# Shaping a nanobody against MraZ

The surface we are looking at is a helical stretch near the C-terminus of our target, together with the strands beside it. The target is the transcriptional regulator MraZ from Chloroflexota, and our binder is a nanobody of 114 residues.

Here is the target: MYFFGTFEHSIDERGRLAIPARYRTAFVDGGVIRPGPEGGLELYTNAGFDSQFSTRLTEATGNDSPEARRLRRGFMSVAYPVELDKQGRILIDRPLRESAMLTGKILIIGCGDYLELWHPDRWAEELARIADLQVQTGQE

And here is the starting nanobody: QVQLVETGGGLVQPGGSLRLSCTASGFTSDYNAMTWYRQAPGKQRELVAVIATDSGYTNYTDSVRGRFTISRDNTKNMVYLQMNSLKPEDTAVYYCNVLLSGSWGQGTQVTVSS

Backbone model:
């Protein structure tokens, strides 16, 4: 399943966020959430997370080298399981939602293999970076 | 494909104002932002402002923040750039764009000079 589009949802005071209805079946067995490098959160299906973990560590895995263990720790220690409730919502723990400034209105962004969760102001900043990249690559 | 037509450019004195308009035809909901860029003579095209099509949130390059305002009229597929407190450094051809559409219009010239 590919995730695409932009959805405006609200996160409540307890940290609950509805997943877009078209994508809820992908999360019936739960998912994994972690902070992304640009200031949003990344939300994976369980299978998508396993794939991302394998991809990010493919070049770094020797056997049990210290470098491989450091990469595993850096990737895994900030990733947490989530489950849908009966209303199709996930609970995002306070440290995670504070790290991405998630309160009130938020944007859920399809990124192909996973979803991202963004504060709207931070998403507008990311759109500006995408637009800058467009002119840098298209000026030739 | 998306077709873009920019209007509203012209000659204006420093400190003056202009409002640029862009009509985007062939636009679909698959695109996530509309943008204004500018290109001064001898310089690379640069981003000026962006508006997200679904959320309406905006961002700007630092040199125009607080002076320019991007806005959108969803019922008319139009995007605007209100330019206030214009400076000679704002002189450029201004282009609107639907982000990652691959389509560009001819642009509209803005000249800020006495």
């Amino acid at each position: 399943m590919y995730f695409f589009g932009t959805f405006e949802h609200s996160i409540d005071e307890r940290g609950r966020l509805a997943i877009p209805a078209r994508y809820r079946t992908a999360f019936v067995d739960g998912g994994v959430i972690r902070p992304g490098p640009e200031g949003g959160l990344e939300l994976y299906t369980n299978a998508g997370f396993d794939s991302q973990f394998s991809t990010r560590l493919t070049e770094a895995t020797g056997n049990d080298s210290p470098e491989a263990r450091r990469l595993r720790r850096g990737f895994m220690s900030v990733a947490y399981p989530v489950e849908l409730d009966k209303q199709g919502r996930i609970l995002i723990d306070r440290p995670l939602r504070e790290s991405a400034m998630l309160t009130g209105k938020i944007l859920i962004i399809g990124c192909g293999d996973y979803l991202e969760l963004w504060h709207p102001d931070r998403w507008a900043e990311e759109l500006a970076r995408i637009a800058d990249l467009q002119v840098q690559t298209g000026q030739e | 494909q998306v077709q873009l037509v920019e209007t509203g450019g012209g000659l204006v004195q420093p400190g003056g104002s202009l409002r640029l308009s862009c009509t985007a035809s062939g636009f679909t909901s698959d695109y996530n932002a509309m943008t204004w860029y500018r290109q001064a003579p001898g310089k690379q095209r640069e981003l000026v402002a962006v508006i997200a099509t679904d959320s309406g949130y905006t961002n700007y390059t630092d040199s125009v923040r607080g002076r320019f305002t991007i806005s959108r009229d969803n019922t008319k597929n139009m995007v605007y750039l209100q330019m206030n407190s214009l400076k000679p450094e704002d002189t450029a051809v201004y282009y609107c764009n639907v982000l990652l559409s691959g389509s560009w219009g001819q642009g509209t010239q803005v000249t800020v000079s006495s």

Every structure and binding outcome here is computed, not measured. Residues are numbered sequentially along each chain, without an antibody numbering scheme. In each round, mutations go into the best design so far, which we call the parent. Our first parent has no reliably predicted position on the target.

## Round 1: A33M/A52I

With A33M in CDR1 and A52I in CDR2, the nanobody is predicted to bind more loosely. Both mutations replace a small alanine with a larger hydrophobic side chain. Neither parent nor variant can be placed with confidence, so we have no contacts to explain the loss, and we keep the starting design.

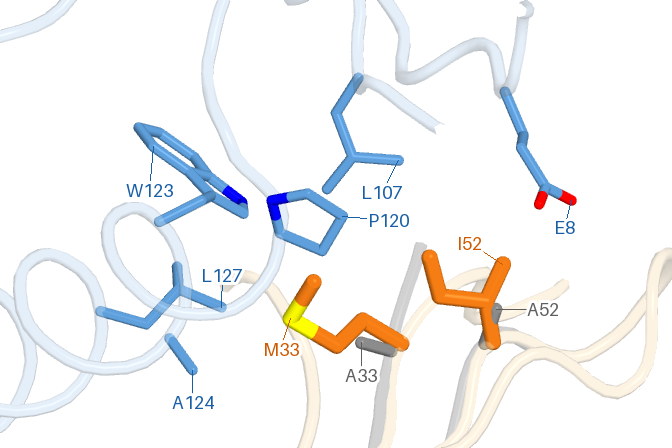
A33M/A52I near target L107, W123 and L127, with the old binder laid onto the new pose, old side chains in gray, new ones in orange and target residues in blue. Dashes in these pictures mark polar contacts in a single prediction; the text follows the consensus of the predictions, so the two can differ.

## Round 2: A52F

For A52F, predicted affinity is diminished versus the parent. This time the CDR2 position changes alone, so the cost belongs to phenylalanine. Its bulk may be unwelcome, but without a dependable pose that remains a guess.

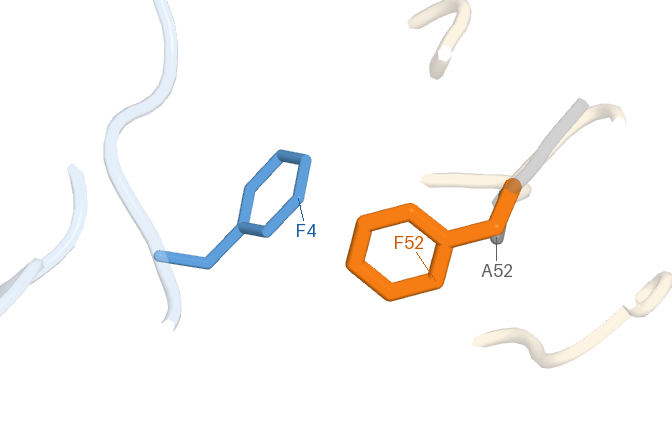
A52F with target F4, the old binder overlaid on the new pose.

## Round 3: S55D/L100Y

In the S55D/L100Y variant, the modelled association with the target is weaker than in the parent. We have added a negative charge to CDR2 and an aromatic ring to CDR3. The placement is still uncertain, and we cannot separate their effects.

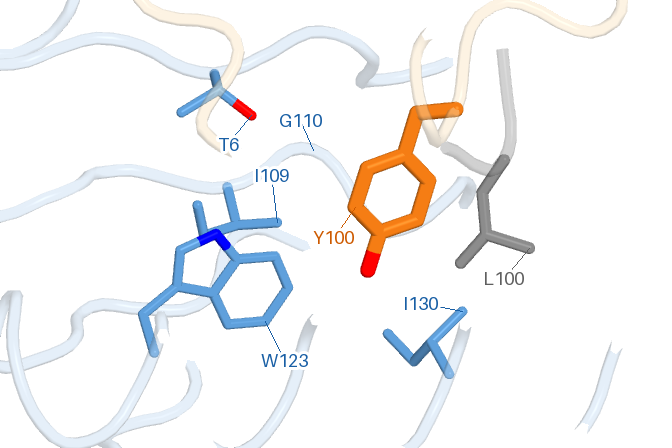
L100Y among target T6, I109, W123 and I130, the old binder overlaid on the new pose.

## Round 4: N32D/A33V/Y57N

Next comes N32D/A33V/Y57N, and the predicted outcome is a loss of affinity. CDR1 gains an acid and a branched side chain, while CDR2 trades an aromatic ring for a small amide. Again, no trustworthy contacts tell us why.

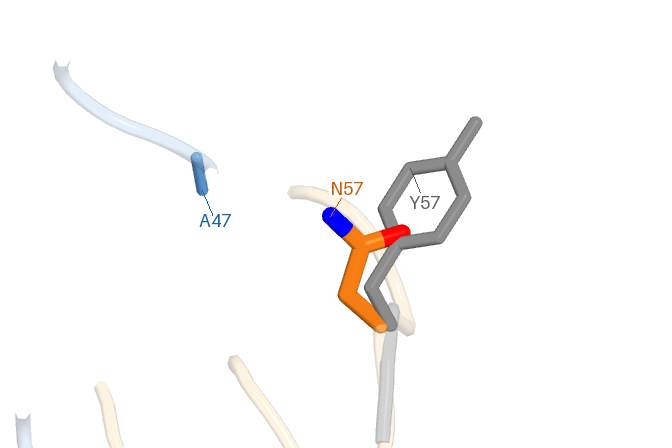
Y57N with target A47, the old binder overlaid on the new pose.

## Round 5: L100F

Introduced into the parent, L100F produces essentially no change in predicted binding. This CDR3 position stays hydrophobic as it becomes aromatic, and the nanobody still finds no definite orientation. The starting design remains our parent.

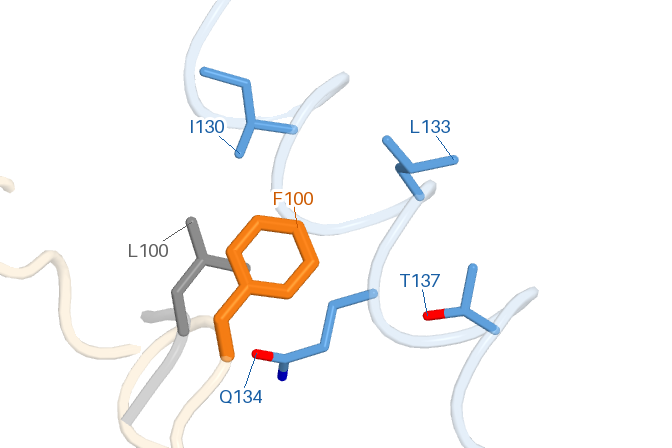
L100F alongside target I130, L133, Q134 and T137.

## Round 6: Y57R

With Y57R in place, we expect the target to be engaged better than by the parent. We also get a pose we can interpret. In CDR2, R57 rests against target P120 and forms a salt bridge with target D121, at the start of the helix. Arginine brings a positive charge that tyrosine lacks, and that pairing plausibly helps locate the nanobody. We carry Y57R forward.

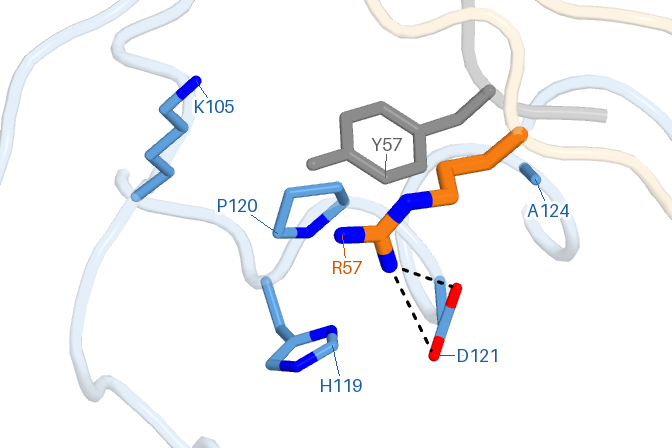
Y57R near target H119, P120, D121 and A124.

## Round 7: S55L/L99G

As for S55L/L99G, this nanobody is predicted to bind far more loosely. In the parent, S55 of CDR2 only grazes target P120, whereas L99 of CDR3 lies against target I130, A131 and Q134. The variant loses its defined pose. Glycine removes the leucine's packing surface and loosens the backbone, making it the likelier culprit, although the two mutations are not separated here.

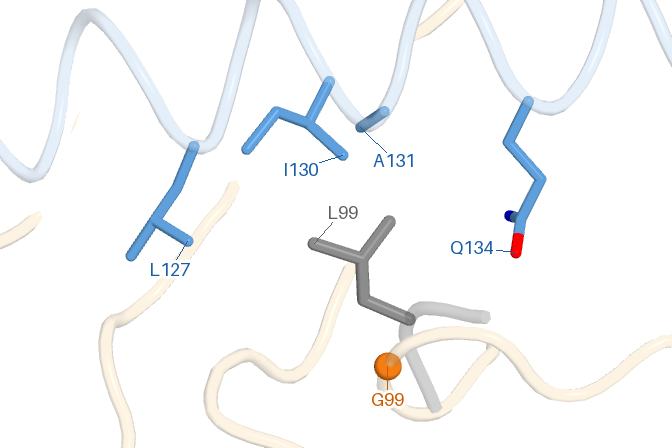
L99G laid onto the parent's pose, with target L127, I130, A131 and Q134.

## Round 8: N32R

For N32R, computed affinity falls far below the parent's. The small amide of N32, in CDR1, sits against target L127. With a long, charged arginine there, the nanobody can no longer be placed reliably. Perhaps this parent cannot accommodate the larger residue, but no contacts show that directly.

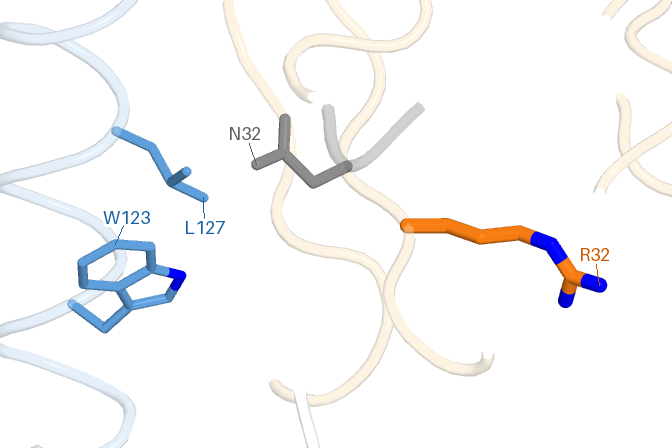
N32R beside target W123 and L127.

## Round 9: L99G/L100Y

In the L99G/L100Y variant, the predicted hold on the target is much weaker. Both of the parent's CDR3 leucines contact target I130 and Q134. Binder L99 also reaches target A131, and binder L100 makes a backbone hydrogen bond to target Q134. Changing both leaves no convincing pose. L99G is now common to two large losses, which suggests that this leucine matters.

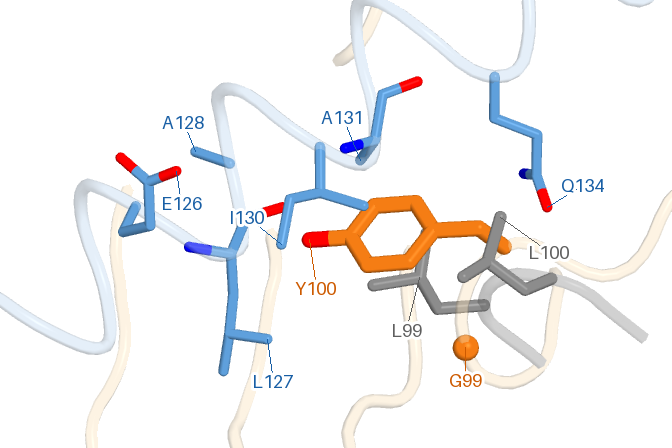
L99G/L100Y laid onto the parent's pose, with target L127, I130, A131 and Q134.

## Round 10: A52D/T58A

We turn to A52D/T58A, both in CDR2, and the predicted outcome is a gain of affinity. Binder A52 hardly reaches target L127, but D52 packs against it. Binder position 58 only brushes target A124, before and after. Elsewhere, binder V50 gains packing with target L127, and binder R57 with target D121.

The aspartate shows no salt bridge, so its modest extra reach may matter more than its charge. The credit belongs to the pair, and both join the parent.

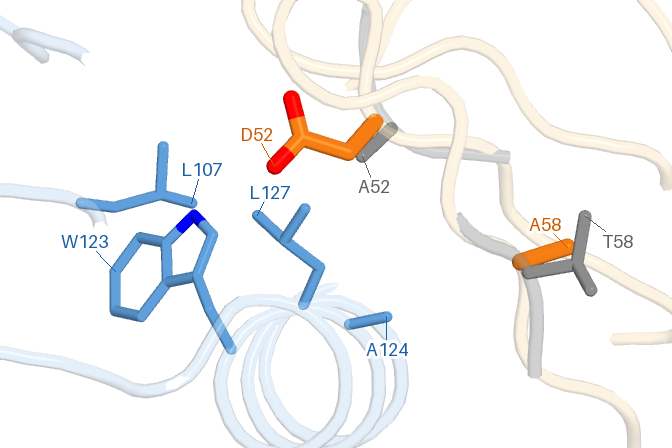
A52D/T58A near target L107, W123, A124 and L127.

## Round 11: D52S/R57K

Introduced into this parent, D52S/R57K produces a loss in predicted binding. The shorter S52 scarcely meets target L127. Binder K57 keeps the salt bridge to target D121 but gives up the contact with target P120. Charge pairing survives, so we might infer that reduced packing, at either position or both, is the cost.

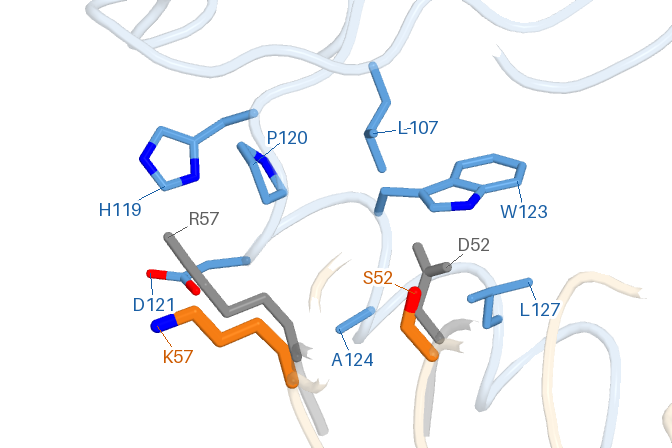
D52S/R57K near target P120, D121 and L127.

## Round 12: L99H/S101T

With L99H/S101T in CDR3, the modelled engagement is far worse than the parent's. Binder L99 covers target I130 and A131 in the parent, while binder S101 only skims target Q134. The variant has no settled placement. A polar histidine probably suits that nonpolar patch poorly, though threonine may contribute too.

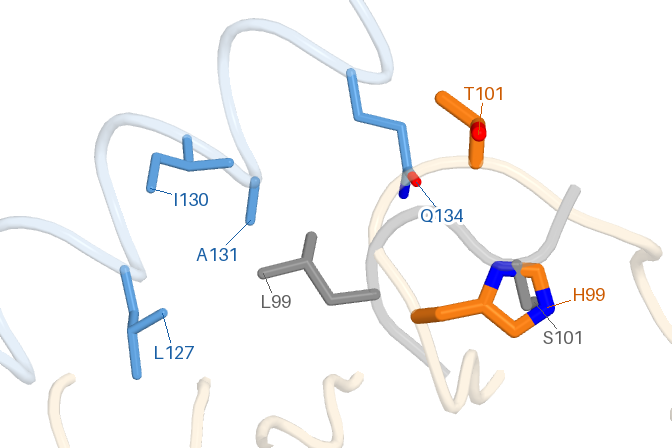
L99H/S101T laid onto the parent's pose, with target I130, A131 and Q134.

## Round 13: D54F/N59S

As for D54F/N59S in CDR2, this nanobody is predicted to bind more tightly. Binder D54 makes only glancing contact with target T6 and E8, whereas F54 settles against that threonine. Binder N59 spans target A124, E125 and A128, and the smaller S59 keeps just the first.

Replacing an acid near a glutamate with a ring that can cover the strand may outweigh the lost helix contacts, but neither mutation is tested alone. We carry both forward.

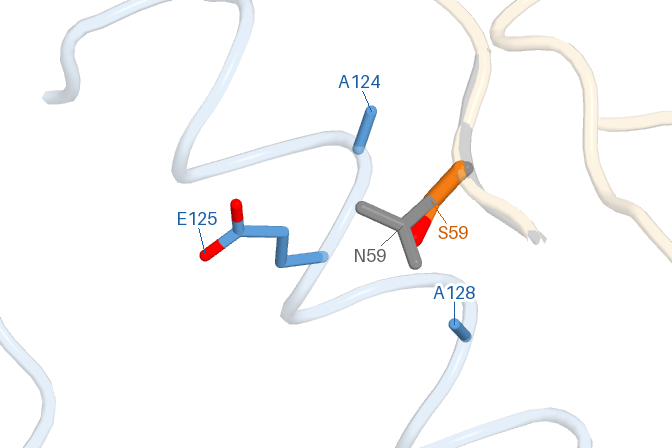
N59S beside target A124, E125 and A128.

## Round 14: N32R

For N32R on the current parent, predicted affinity is about retained. Binder N32 now only brushes target L127, while R32 hydrogen-bonds to target T6 and lies against target T6 and W123. Notice that the mutation so costly in round 8 is tolerated with a different CDR2. The new contacts do not explain why there is no gain, and the parent keeps N32.

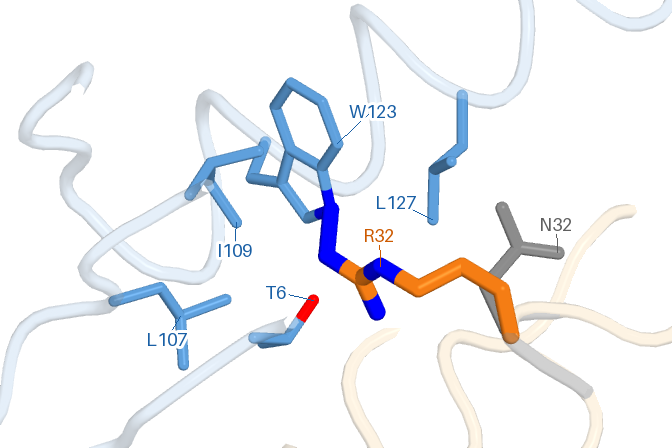
N32R among target T6, W123 and L127.

## Round 15: D52S/S55G

In the D52S/S55G variant, computed binding is much weaker than in the parent. Serine at binder position 52 again loses most of the contact with target L127. Binder S55 lightly touches target L107 and P120, while G55 makes no lasting contact. Lost packing and a more flexible CDR2 could both contribute, though these small contact changes hardly explain so large a drop.

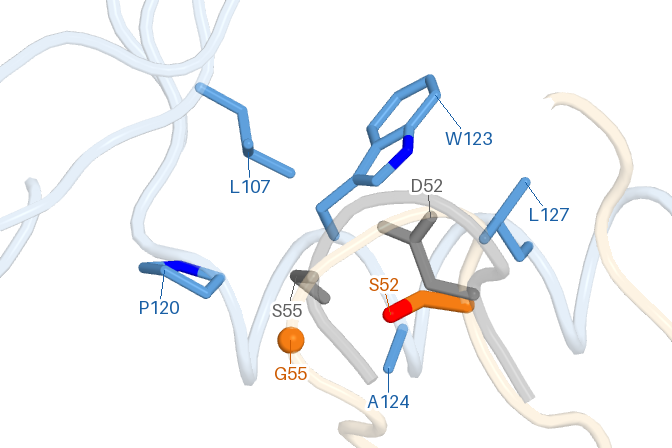
D52S/S55G near target L107, P120 and L127.

## Round 16: R57E/G102N

Now take R57E/G102N, where the predicted outcome is a loss of affinity. Binder E57 still leans on target P120, but it puts a negative charge beside target D121, where the parent has a salt bridge. Position 102 in CDR3 has no steady contact either way.

Farther off, binder Y37 and N97 lose their hydrogen bonds to target Q134, and the tyrosine stops packing against target A131. Charge repulsion is the natural suspect, although we cannot exclude an effect of G102N on the loop.

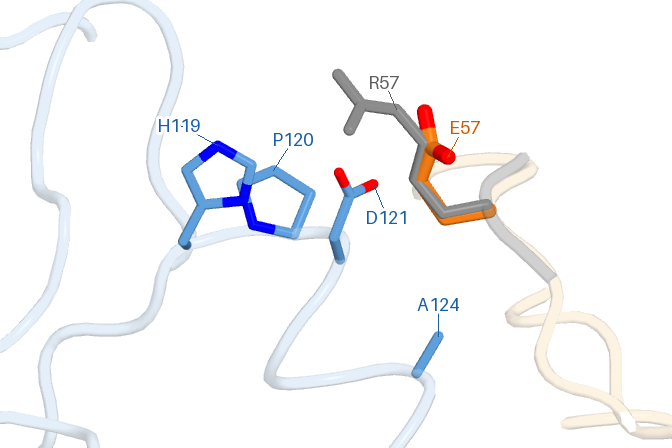
R57E near target H119, P120, D121 and A124.

## Round 17: L99Q

Introduced alone, L99Q produces a large loss in predicted binding. Binder Q99 still contacts target I130 and even hydrogen-bonds to the backbone of target L127, but it no longer covers target A131. Binder L47 also loses that alanine, and binder Y37 and N97 lose their hydrogen bonds to target Q134. With position 99 isolated, we can infer that a new polar bond does not replace leucine's hydrophobic fit.

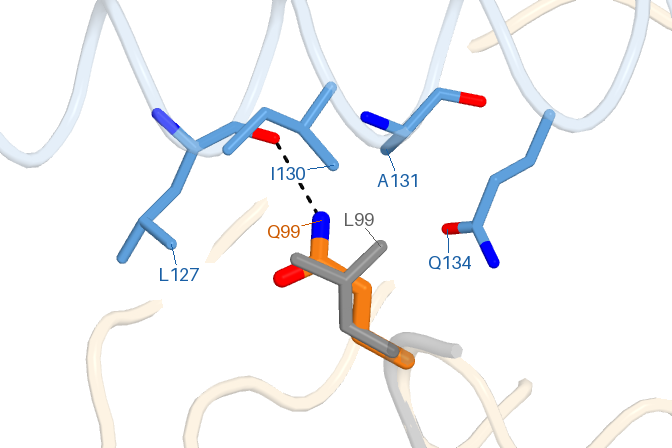
L99Q among target L127, I130, A131 and Q134.

## Round 18: N32R/T35I/S101G

With N32R/T35I/S101G in place, the target is predicted to be engaged better than by the parent. In CDR1, R32 replaces a marginal contact with a hydrogen bond to target T6 and packing against target T6, W123 and L127. Binder I35 sits against target A131, which threonine hardly reaches. In CDR3, G101 gives up serine's faint contact with target Q134, while binder V98 gains a backbone hydrogen bond to that glutamine.

In exchange, binder A33 loses its packing against target L127, and binder L47 against target A131 and D132. Since N32R alone is neutral on this parent, the gain seems to need T35I, S101G or both, possibly working with the arginine. We keep all three.

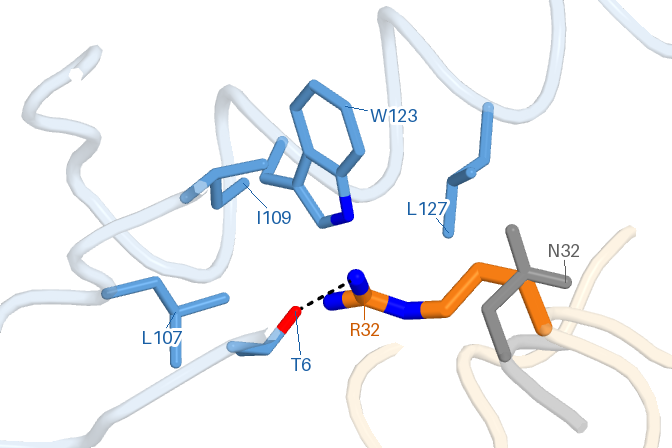
N32R with target T6, L107, I109, W123 and L127.

## The design with N32R/T35I/A52D/D54F/Y57R/T58A/N59S/S101G

That gives us our best design overall: QVQLVETGGGLVQPGGSLRLSCTASGFTSDYRAMIWYRQAPGKQRELVAVIDTFSGRASYTDSVRGRFTISRDNTKNMVYLQMNSLKPEDTAVYYCNVLLGGSWGQGTQVTVSS

It is predicted to bind far better than the starting nanobody, and confidence in its modelled interface is moderate.

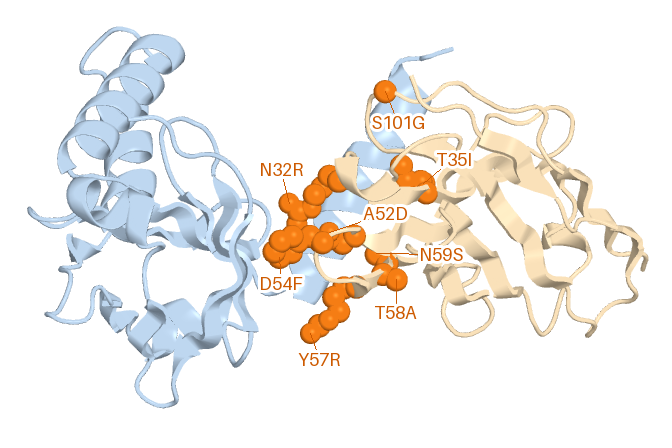
The whole final complex, with the target pale blue, the binder pale orange and side chains that differ from the start as orange spheres.

So what does MraZ want from a binder? The predictions favor arginine at binder position 57, pairing with target D121 and resting on target P120, and leucine at binder position 99, covering target I130 and A131. Single mutations support both choices.

Other preferences emerge only in combination. The predictions favor a compact aspartate at binder position 52 against target L127, and hydrophobic I35 against target A131. They also favor aromatic F54, which in the final model covers target T6, F7, E8 and L107. Binder R32 can bridge strand and helix, but its value depends on the surrounding sequence.

The framework takes part too: binder L47 and V50 meet target A128, and binder Y37, R45 and W104 gather around target V135. Target Q134 hydrogen-bonds with binder Y37 and with the CDR3 backbone at V98 and L100.

Finally, the predictions argue against glycine or polar residues at binder position 99 and, less directly, against an acid at 57 or serine at 52. They favor keeping the helix's nonpolar patch covered, with a positive charge facing target D121.